The most distinctive residue at this site is the histidine of a Cys-X-X-Cys-His motif, the classic heme attachment sequence of c-type cytochromes. The target was a cytochrome c from Sphaerotilaceae, and the binder an 82-residue helical miniprotein. All structures and binding outcomes here were computed, and none was checked by experiment.

Target: MNTQKKRLRHSRSLWAALALLTAATAVSAREPFTPAELKSMEDKLTASVKRGYDMWYGARADMANNGLACANCHPDAAATNPQTFPKFLPVFNKVVPYRAMVNWCIENPQGGKALDINGDDMTALESYSFYLHKGVKIQTGLVTRQTSPPTPSSARGFDVKGTGIGFDK

Starting binder: MSLRERLERLFDELKKDVSEKLKKIAKFIFDTILDIILNHIDEAEEYLKKIIKSNENNPELHKLFEKLFRRIFHDGFFDDVQ

Computed backbone of the complex, before any changes:
């Protein structure tokens, strides 16, 4: 009678331990994304890239006072080198993110109004630029050209391999 | 005269037909082209073709960089008069 109760309690403890282990793993482990979820994420990213392309080539009056777009200087996001940021830029006299340099180009060559650095417009421009530099290696501390004394656009290093896979234009 | 100085002189000649409002922007584009020519000449032709296309809706910039392209890559700019 005691031996049978010990086995029964031991069996219940084993099932309870298994239930706790499976519950703990289920709570701590994330479910993999389904193919449908991955597709939805990719579609949203592609939409941001396409919106970025439209902005890169479109002359918006709020981004420019001279009718120019990013593409007048940077077709296919050439010479933007987003893969090298963050980096020191003398025009800022500090280490800056890529988005700060995008706003510098909007405000100075284009004479427009800086974008909200956390806004969807800036994210779209960044999405386009990074998409075209997909697979380009990041070289920490390397500027690809002479930068002393640099101007913001013409004196920066240029990575001519930054065309990426290409987004349909 | 150095290659840089020759290219700068060519640009200065061609920009005379560009309105003053656009000369500063044209200079930004040219400085990038100059850097590519001096350091990556094999990629300069493709880059300048893209600049010409991306400026097709700005007649002054388009004409400027089309002339620059022709002078550099088709009119023997690198072949000095002997």
């Amino acid at each position: 009678m005691n031996t049978q109760k010990k086995r029964l309690r031991h069996s219940r403890s084993l099932w309870a331990a298994l239930a706790l282990l499976t519950a703990a793993t289920a709570v701590s482990a994330r479910e993999p994304f389904t193919p449908a979820e991955l597709k939805s994420m990719e579609d949203k990213l592609t939409a941001s890239v396409k919106r970025g392309y439209d902005m890169w080539y479109g002359a918006r009056a709020d981004m420019a006072n001279n009718g120019l777009a990013c593409a007048n200087c940077h077709p296919d996001a050439a010479a933007t080198n987003p893969q090298t940021f963050p980096k020191f830029l003398p025009v800022f006299n500090k280490v800056v993110p890529y988005r700060a340099m995008v706003n510098w180009c909007i405000e100075n060559p284009q004479g427009g109004k800086a974008l909200d650095i956390n806004g969807d417009d800036m994210t779209a421009l960044e999405s386009y630029s990074f998409y075209l530099h997909k697979g380009v290696k990041i070289q920490t501390g390397l500027v690809t050209r002479q930068t002393s004394p640099p101007t913001p656009s013409s004196a920066r290093g240029f990575d001519v391999k930054g065309t990426g896979i290409g987004f349909d234009k | 005269m150095s290659l840089r100085e020759r290219l700068e002189r060519l640009f200065d000649e061609l920009k005379k037909d560009v309105s003053e409002k656009l000369k500063k922007i044209a200079k930004f584009i040219f400085d990038t082209i100059l850097d590519i020519i001096l350091n990556h000449i094999d990629e300069a032709e493709e880059y300048l073709k893209k600049i010409i296309k991306s400026n097709e809706n700005n007649p002054e910039l388009h004409k400027l960089f089309e002339k620059l392209f022709r002078r550099i890559f088709h009119d023997g700019f690198f072949d000095d008069v002997q």

The binder's second and third helices lay against the target's Ala71 to Pro75 stretch, which includes that histidine, His74, and against nearby Leu68 and Pro109. Each candidate was compared with the baseline, the best design up to that point.

## Candidate 1

The binder mutations were Glu43→Gln and Tyr47→Lys. Glu43 had no steady partner, while Tyr47 hydrogen-bonded to the backbone of target Cys73 and rested against target Ala78. The pair was predicted to be neutral and was not kept. Lys47 only grazed Ala78 and the binder shifted, gaining contacts with target His74 and Ala79 that may have offset the loss.

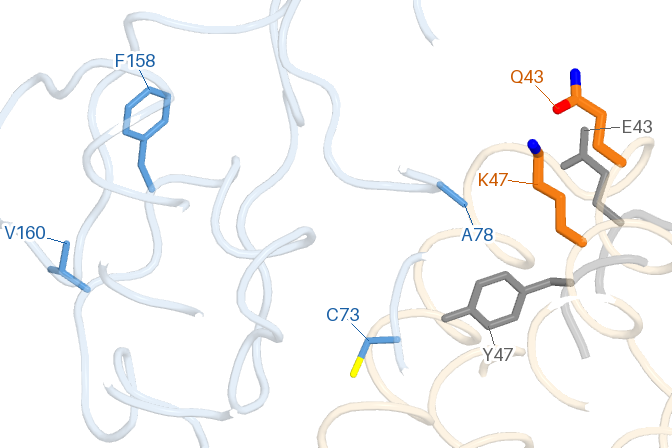
Tyr47→Lys and Glu43→Gln near target Cys73 and Ala78, with old side chains gray, new ones orange and target residues blue. Dashes in these pictures mark polar contacts in a single prediction; the text follows the consensus of the predictions, so the two can differ.

## Candidate 2

Lys50→Ala shortened a binder side chain that touched target Pro75 and formed a salt bridge with target Asp76. This design was expected to be a stronger binder and became the baseline. Ala50 kept the Pro75 contact, and in the shifted pose binder Phe28 reached target Trp104 while binder Glu46 paired with target Arg156. An exposed salt bridge often contributes little, and a compact side chain may have let the helix settle better.

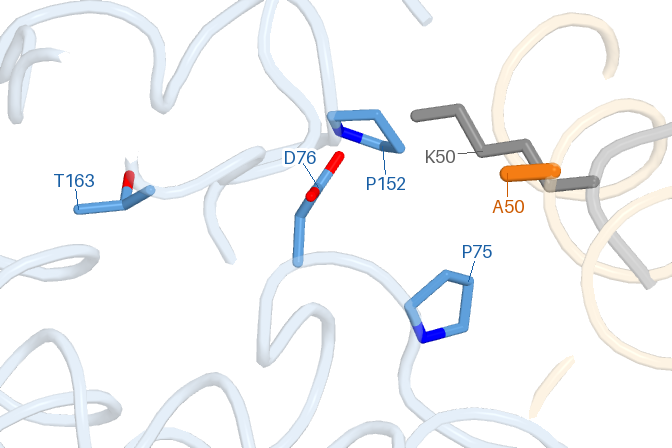
Lys50→Ala beside target Pro75 and Asp76.

## Candidate 3

Glu43→Asp trimmed a binder residue that now brushed target Pro149 and Thr151. The prediction was essentially unchanged, so the baseline stayed. Asp43 had no steady partner and binder Glu46 lost its new salt bridge, suggesting that these peripheral contacts counted for little.

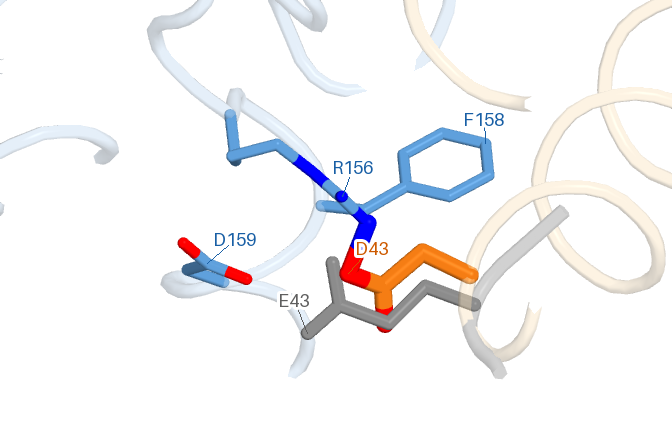
Glu43→Asp with target Arg156, Phe158 and Asp159, the old binder overlaid on the new pose.

## Candidate 4

Lys23→Ala, Ile25→Ala and Ile36→Val came together in the binder's second helix. Only Ile25 had steady contacts, with target Asn66 and Leu68. The combination was predicted to stabilize the complex greatly, and all three mutations were carried forward.

Ala25 sat against target Pro109, while positions 23 and 36 remained free. As the pose moved, binder Lys21 gained a backbone hydrogen bond to Asn66, and binder Leu22 met Asn66 and Leu68. Less bulk at 25 plausibly let this end of the helix approach, although no mutation was tested alone.

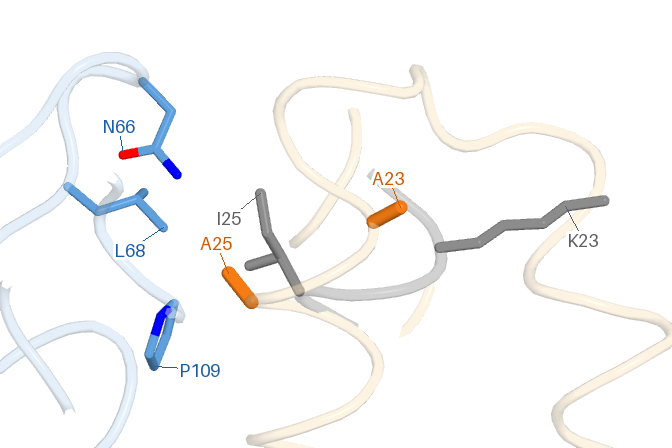
Ile25→Ala and Lys23→Ala with target Asn66, Leu68 and Pro109.

## Candidate 5

Next came Ala25→Phe, Asp35→Asn and Ala50→Gly. These binder residues had respectively touched target Pro109, grazed Gln146 and leaned on Pro75. The set was computed to be highly unfavorable and was dropped.

Phe25 reached target Leu68, Asn72, Cys73 and Pro109, but the recently gained contacts of binder Lys21 and Leu22 disappeared. Asn35 only skimmed target Thr147, and Gly50 hardly met Pro75. The ring may have propped the helix away, and glycine may have weakened the other helix.

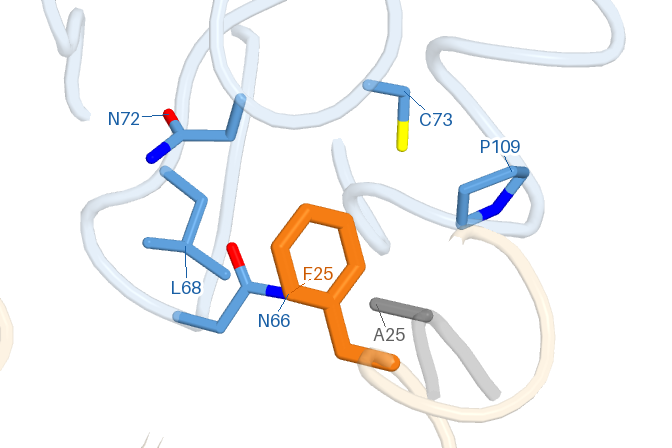
Ala25→Phe among target Asn66, Leu68, Asn72, Cys73 and Pro109.

## Candidate 6

Glu43→Pro, Tyr47→Met and Asn55→Tyr all fell in the binder's third helix. Glu43 was free, Tyr47 bonded to the target's Cys73 backbone, and Asn55 hydrogen-bonded to both the backbone and side chain of target Asn72. This candidate was far inferior by the score and was discarded. No reliable pose emerged, so there were no new contacts to interpret. Proline can disrupt a helix and both hydrogen-bonding residues had been replaced, but the cause remained unresolved.

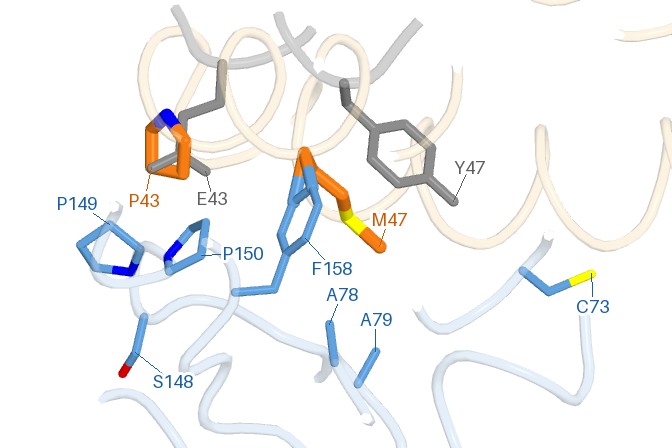
Tyr47→Met and Glu43→Pro with target Cys73, Ala78, Ala79 and Pro149.

## Candidate 7

Asn55→Gln lengthened the binder's partner for target Asn72 by one methylene, keeping the amide. The result was expected to be a much weaker binder, and Asn55 stayed. Gln55 made the same kinds of hydrogen bonds, but the pose shifted, separating binder Lys21 from its bond to target Asn66 and binder Phe28 from target His74. The longer side chain probably satisfied Asn72 at the expense of the fit elsewhere.

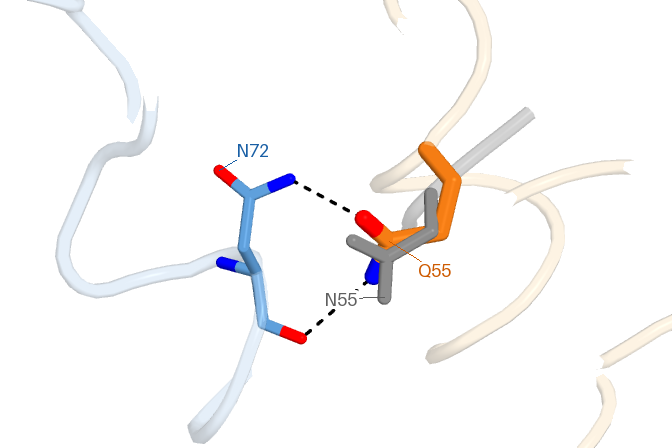
Asn55→Gln opposite target Asn72.

## Candidate 8

This candidate combined Ala25→Asp, Ser54→Met and Asn55→Thr. Binder Ala25 had touched target Pro109, Ser54 had bonded to the target's Ala71 backbone and met Asn72 and Pro75, and Asn55 had held Asn72. The mutations were predicted to destabilize the complex severely and were rejected.

Asp25 hydrogen-bonded to target Asn66, but binder Lys21 and Leu22 lost their hold there. Met54 reached target Tyr57 while giving up the Ala71 bond, and Thr55 scarcely reached Asn72. The new contacts apparently could not replace the short polar links.

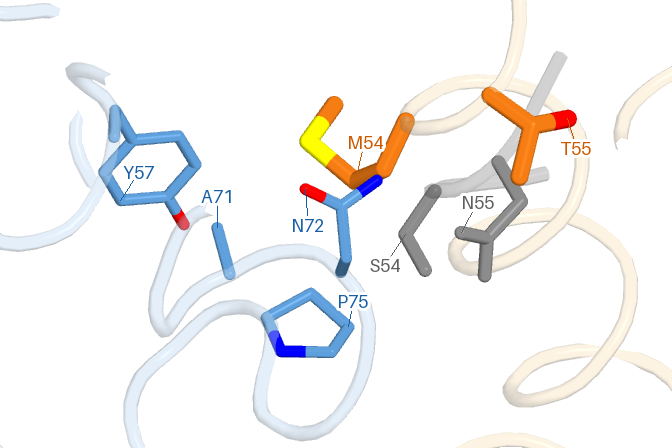
Ser54→Met and Asn55→Thr with target Tyr57, Ala71, Asn72 and Pro75.

## Candidate 9

The binder received Phe28→His and Thr32→Ile. Phe28 had lain among target Cys73, His74, Trp104, Cys105 and Pro109, while Thr32 just brushed target Ala79. The pair was predicted to be beneficial and formed the new baseline.

His28 retained Cys73 and Pro109 and added a hydrogen bond to His74, and Ile32 made fuller contact with Ala79. Imidazole offers both a flat face and polar nitrogens, while isoleucine adds nonpolar surface. Either or both could have supplied the gain.

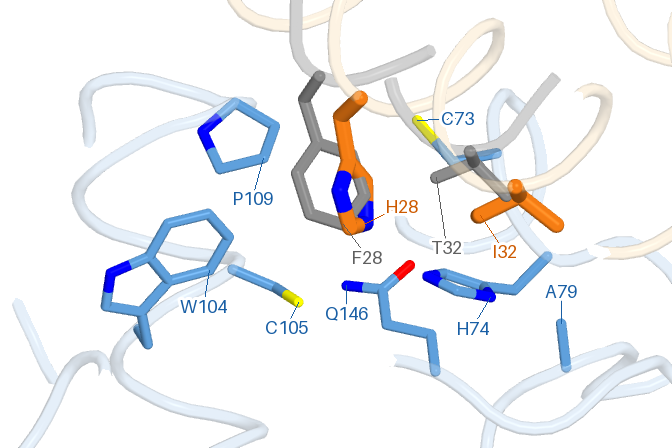
Phe28→His and Thr32→Ile with target Cys73, His74, Ala79, Trp104 and Pro109.

## Candidate 10

Leu22→Phe came with Asn39→Glu and His40→Ser. Binder Leu22 covered target Asn66 and Leu68, Asn39 was free, and His40 grazed target Ser148. The design was comparable by the score and was not adopted. Phe22 kept the same partners and the other two had none, suggesting that position 22 had room for either hydrophobic side chain.

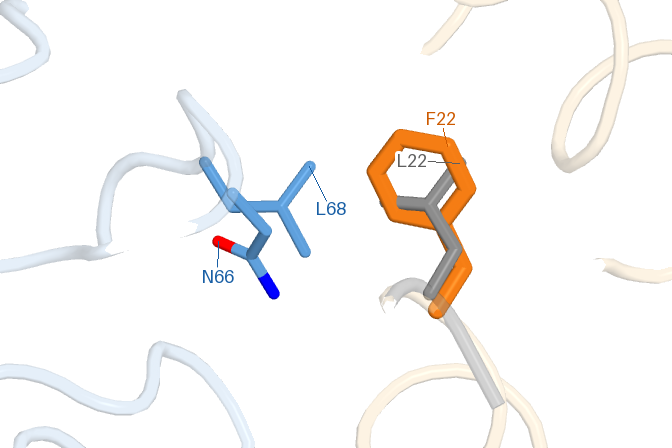
Leu22→Phe against target Asn66 and Leu68.

## Candidate 11

Asp35→Ser removed a binder charge that had no steady target partner. It was computed to be neither favorable nor unfavorable, leaving the baseline in place. Ser35 was equally unengaged, which probably explains the tolerance.

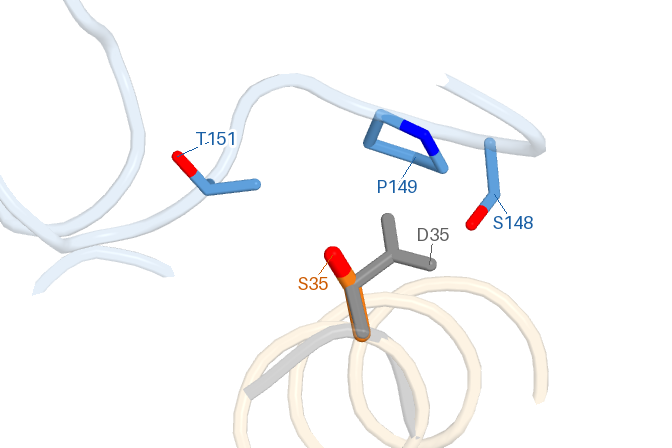
Asp35→Ser with target Ser148, Pro149 and Thr151, the old binder overlaid on the new pose.

## Candidate 12

Lys21→Met and His40→Asn changed a binder residue bonded through its backbone to target Asn66 and another that skimmed target Ser148. Predicted binding stayed about level, and neither was kept. Met21 preserved the bond and also touched target Asn65, while Asn40 was free. A backbone interaction can survive a side-chain swap, so the lysine's charge seemed dispensable.

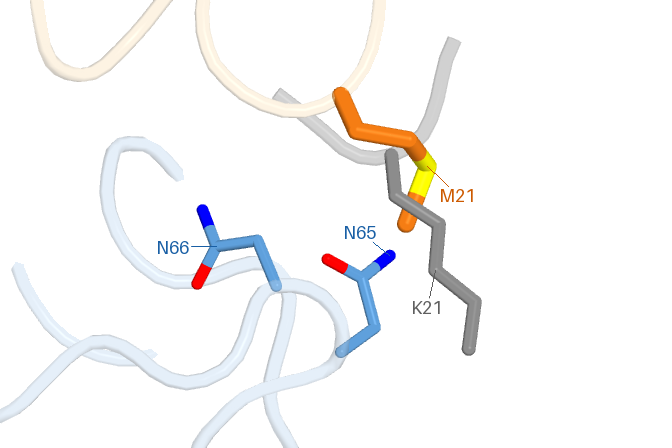
Lys21→Met beside target Asn65 and Asn66.

## Candidate 13

Glu43→Asn replaced a binder residue that, in this baseline, lay against target Thr151 and Pro152. The mutation was predicted to be neutral and was set aside. Asn43 lost both contacts, again suggesting that this proline-rich target loop offered little.

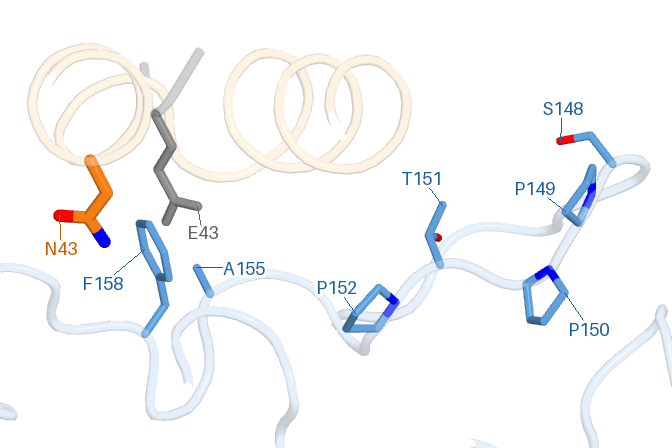
Glu43→Asn near the target loop from Ser148 to Pro152.

## Candidate 14

Lys24→Gln altered the binder's contact with target Asn108. The complex was expected to be about as stable as before, so the baseline held. Gln24 touched the same residue, so a long neutral side chain apparently served as well as a charged one.

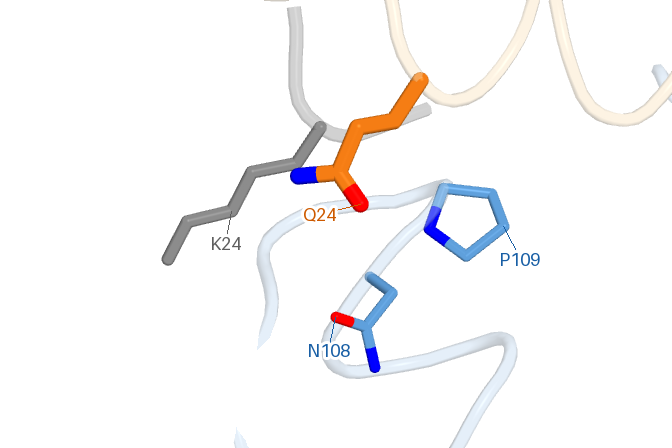
Lys24→Gln beside target Asn108 and Pro109.

## Candidate 15

Ile51→Glu was paired with Leu61→Ile. Binder Ile51 had nestled against target Cys73 and Pro75, and Leu61, in the fourth helix, against target Leu68. The pair was predicted to be deleterious and was dropped. Glu51 kept its neighbors, but Ile61 lost Leu68 and binder Ala50 left Pro75. A carboxylate on a nonpolar patch could have been costly, as could the lost leucine contact.

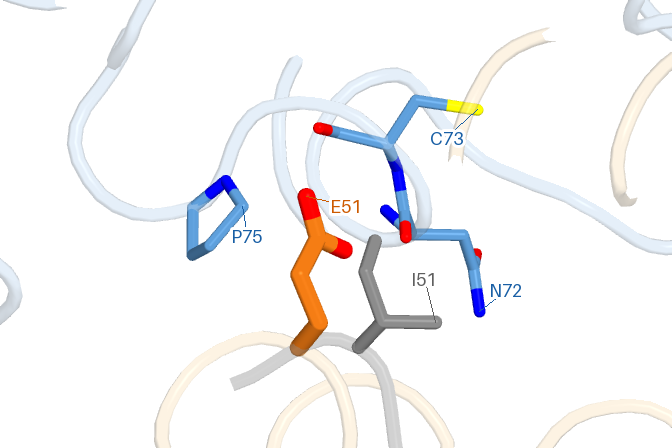
Ile51→Glu with target Asn72, Cys73 and Pro75.

## Candidate 16

The mutations were Lys21→Arg, Asn39→Val and Asn55→Lys. Binder Lys21 had engaged target Asn66, Asn39 was free, and Asn55 was bonded to target Asn72. Together they were computed to be strongly unfavorable and were not retained.

Arg21 still bonded to Asn66 and Val39 stayed free, but Lys55 kept only the bond to Asn72's backbone. Binder Ile32 and Ala50 also lost their contacts. Given the glutamine result, position 55 was the likeliest cause.

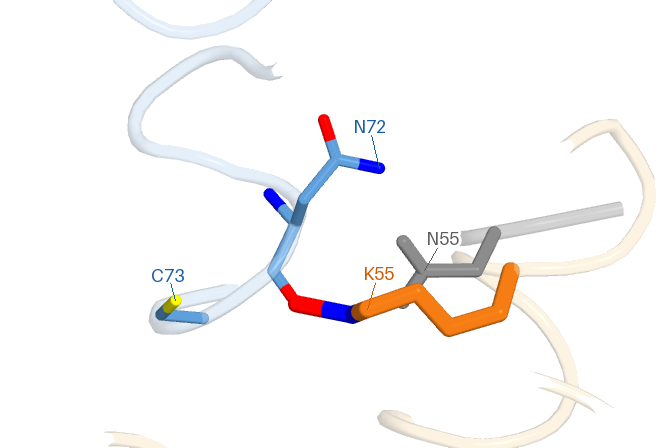
Asn55→Lys with target Asn72 and Cys73.

## Candidate 17

Ala25→Ser, Glu46→Val and Tyr47→Arg were made together. Binder Ala25 had touched target Pro109, Glu46 had grazed Pro152, and Tyr47 had engaged Cys73 and Ala78. This design was expected to be a weaker binder, and the baseline stood.

Ser25 hydrogen-bonded to target Asn66 and the Pro109 backbone, Val46 was free, and Arg47 only brushed target Ala79. Binder Ile51 also left Cys73. Losing the tyrosine may have contributed, but a similar loss was tolerated in candidate 1, so the contacts did not settle the cause.

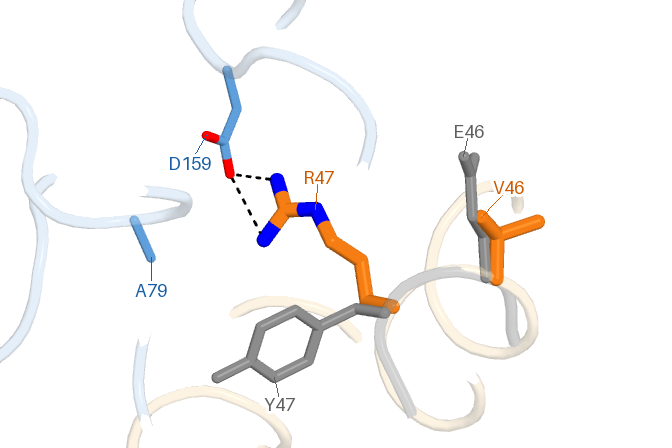
Tyr47→Arg and Glu46→Val with target Ala79 and Asp159, the old binder overlaid on the new pose.

## The design and the site

Candidate 9 was the best overall, carrying Lys23→Ala, Ile25→Ala, Phe28→His, Thr32→Ile, Ile36→Val and Lys50→Ala. It was far superior to the start by the score, with a confidently predicted interface.

Final binder: MSLRERLERLFDELKKDVSEKLAKAAKHIFDIILDVILNHIDEAEEYLKAIIKSNENNPELHKLFEKLFRRIFHDGFFDDVQ

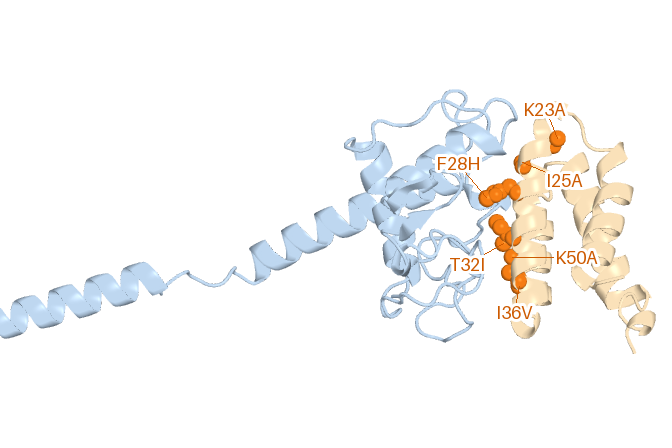
The final complex, with the target pale blue, the binder pale orange and side chains that differ from the start as orange spheres.

The predictions most clearly favored asparagine at binder position 55, facing target Asn72, where even glutamine was costly. They also favored alanine at 50 against target Pro75 and, within combined mutations, alanine at 25 against Pro109, histidine at 28 bonding to His74 and isoleucine at 32 against Ala79.

Around these, the favored design kept binder Ser54 and Tyr47 bonded to the target backbone, Ile29 and Ile51 on target Cys73, and Leu22 and Leu61 on target Leu68, though none was tested alone. Binder positions 21, 24, 35, 39, 40 and 43 accepted some substitutions with little predicted effect.

The predictions argued against replacing Asn55 and, less certainly, against bulk or polarity at 25, a charge at 51, and glycine or proline in the third helix. They favored short, well-matched side chains at the center that let both helices lie close to the target.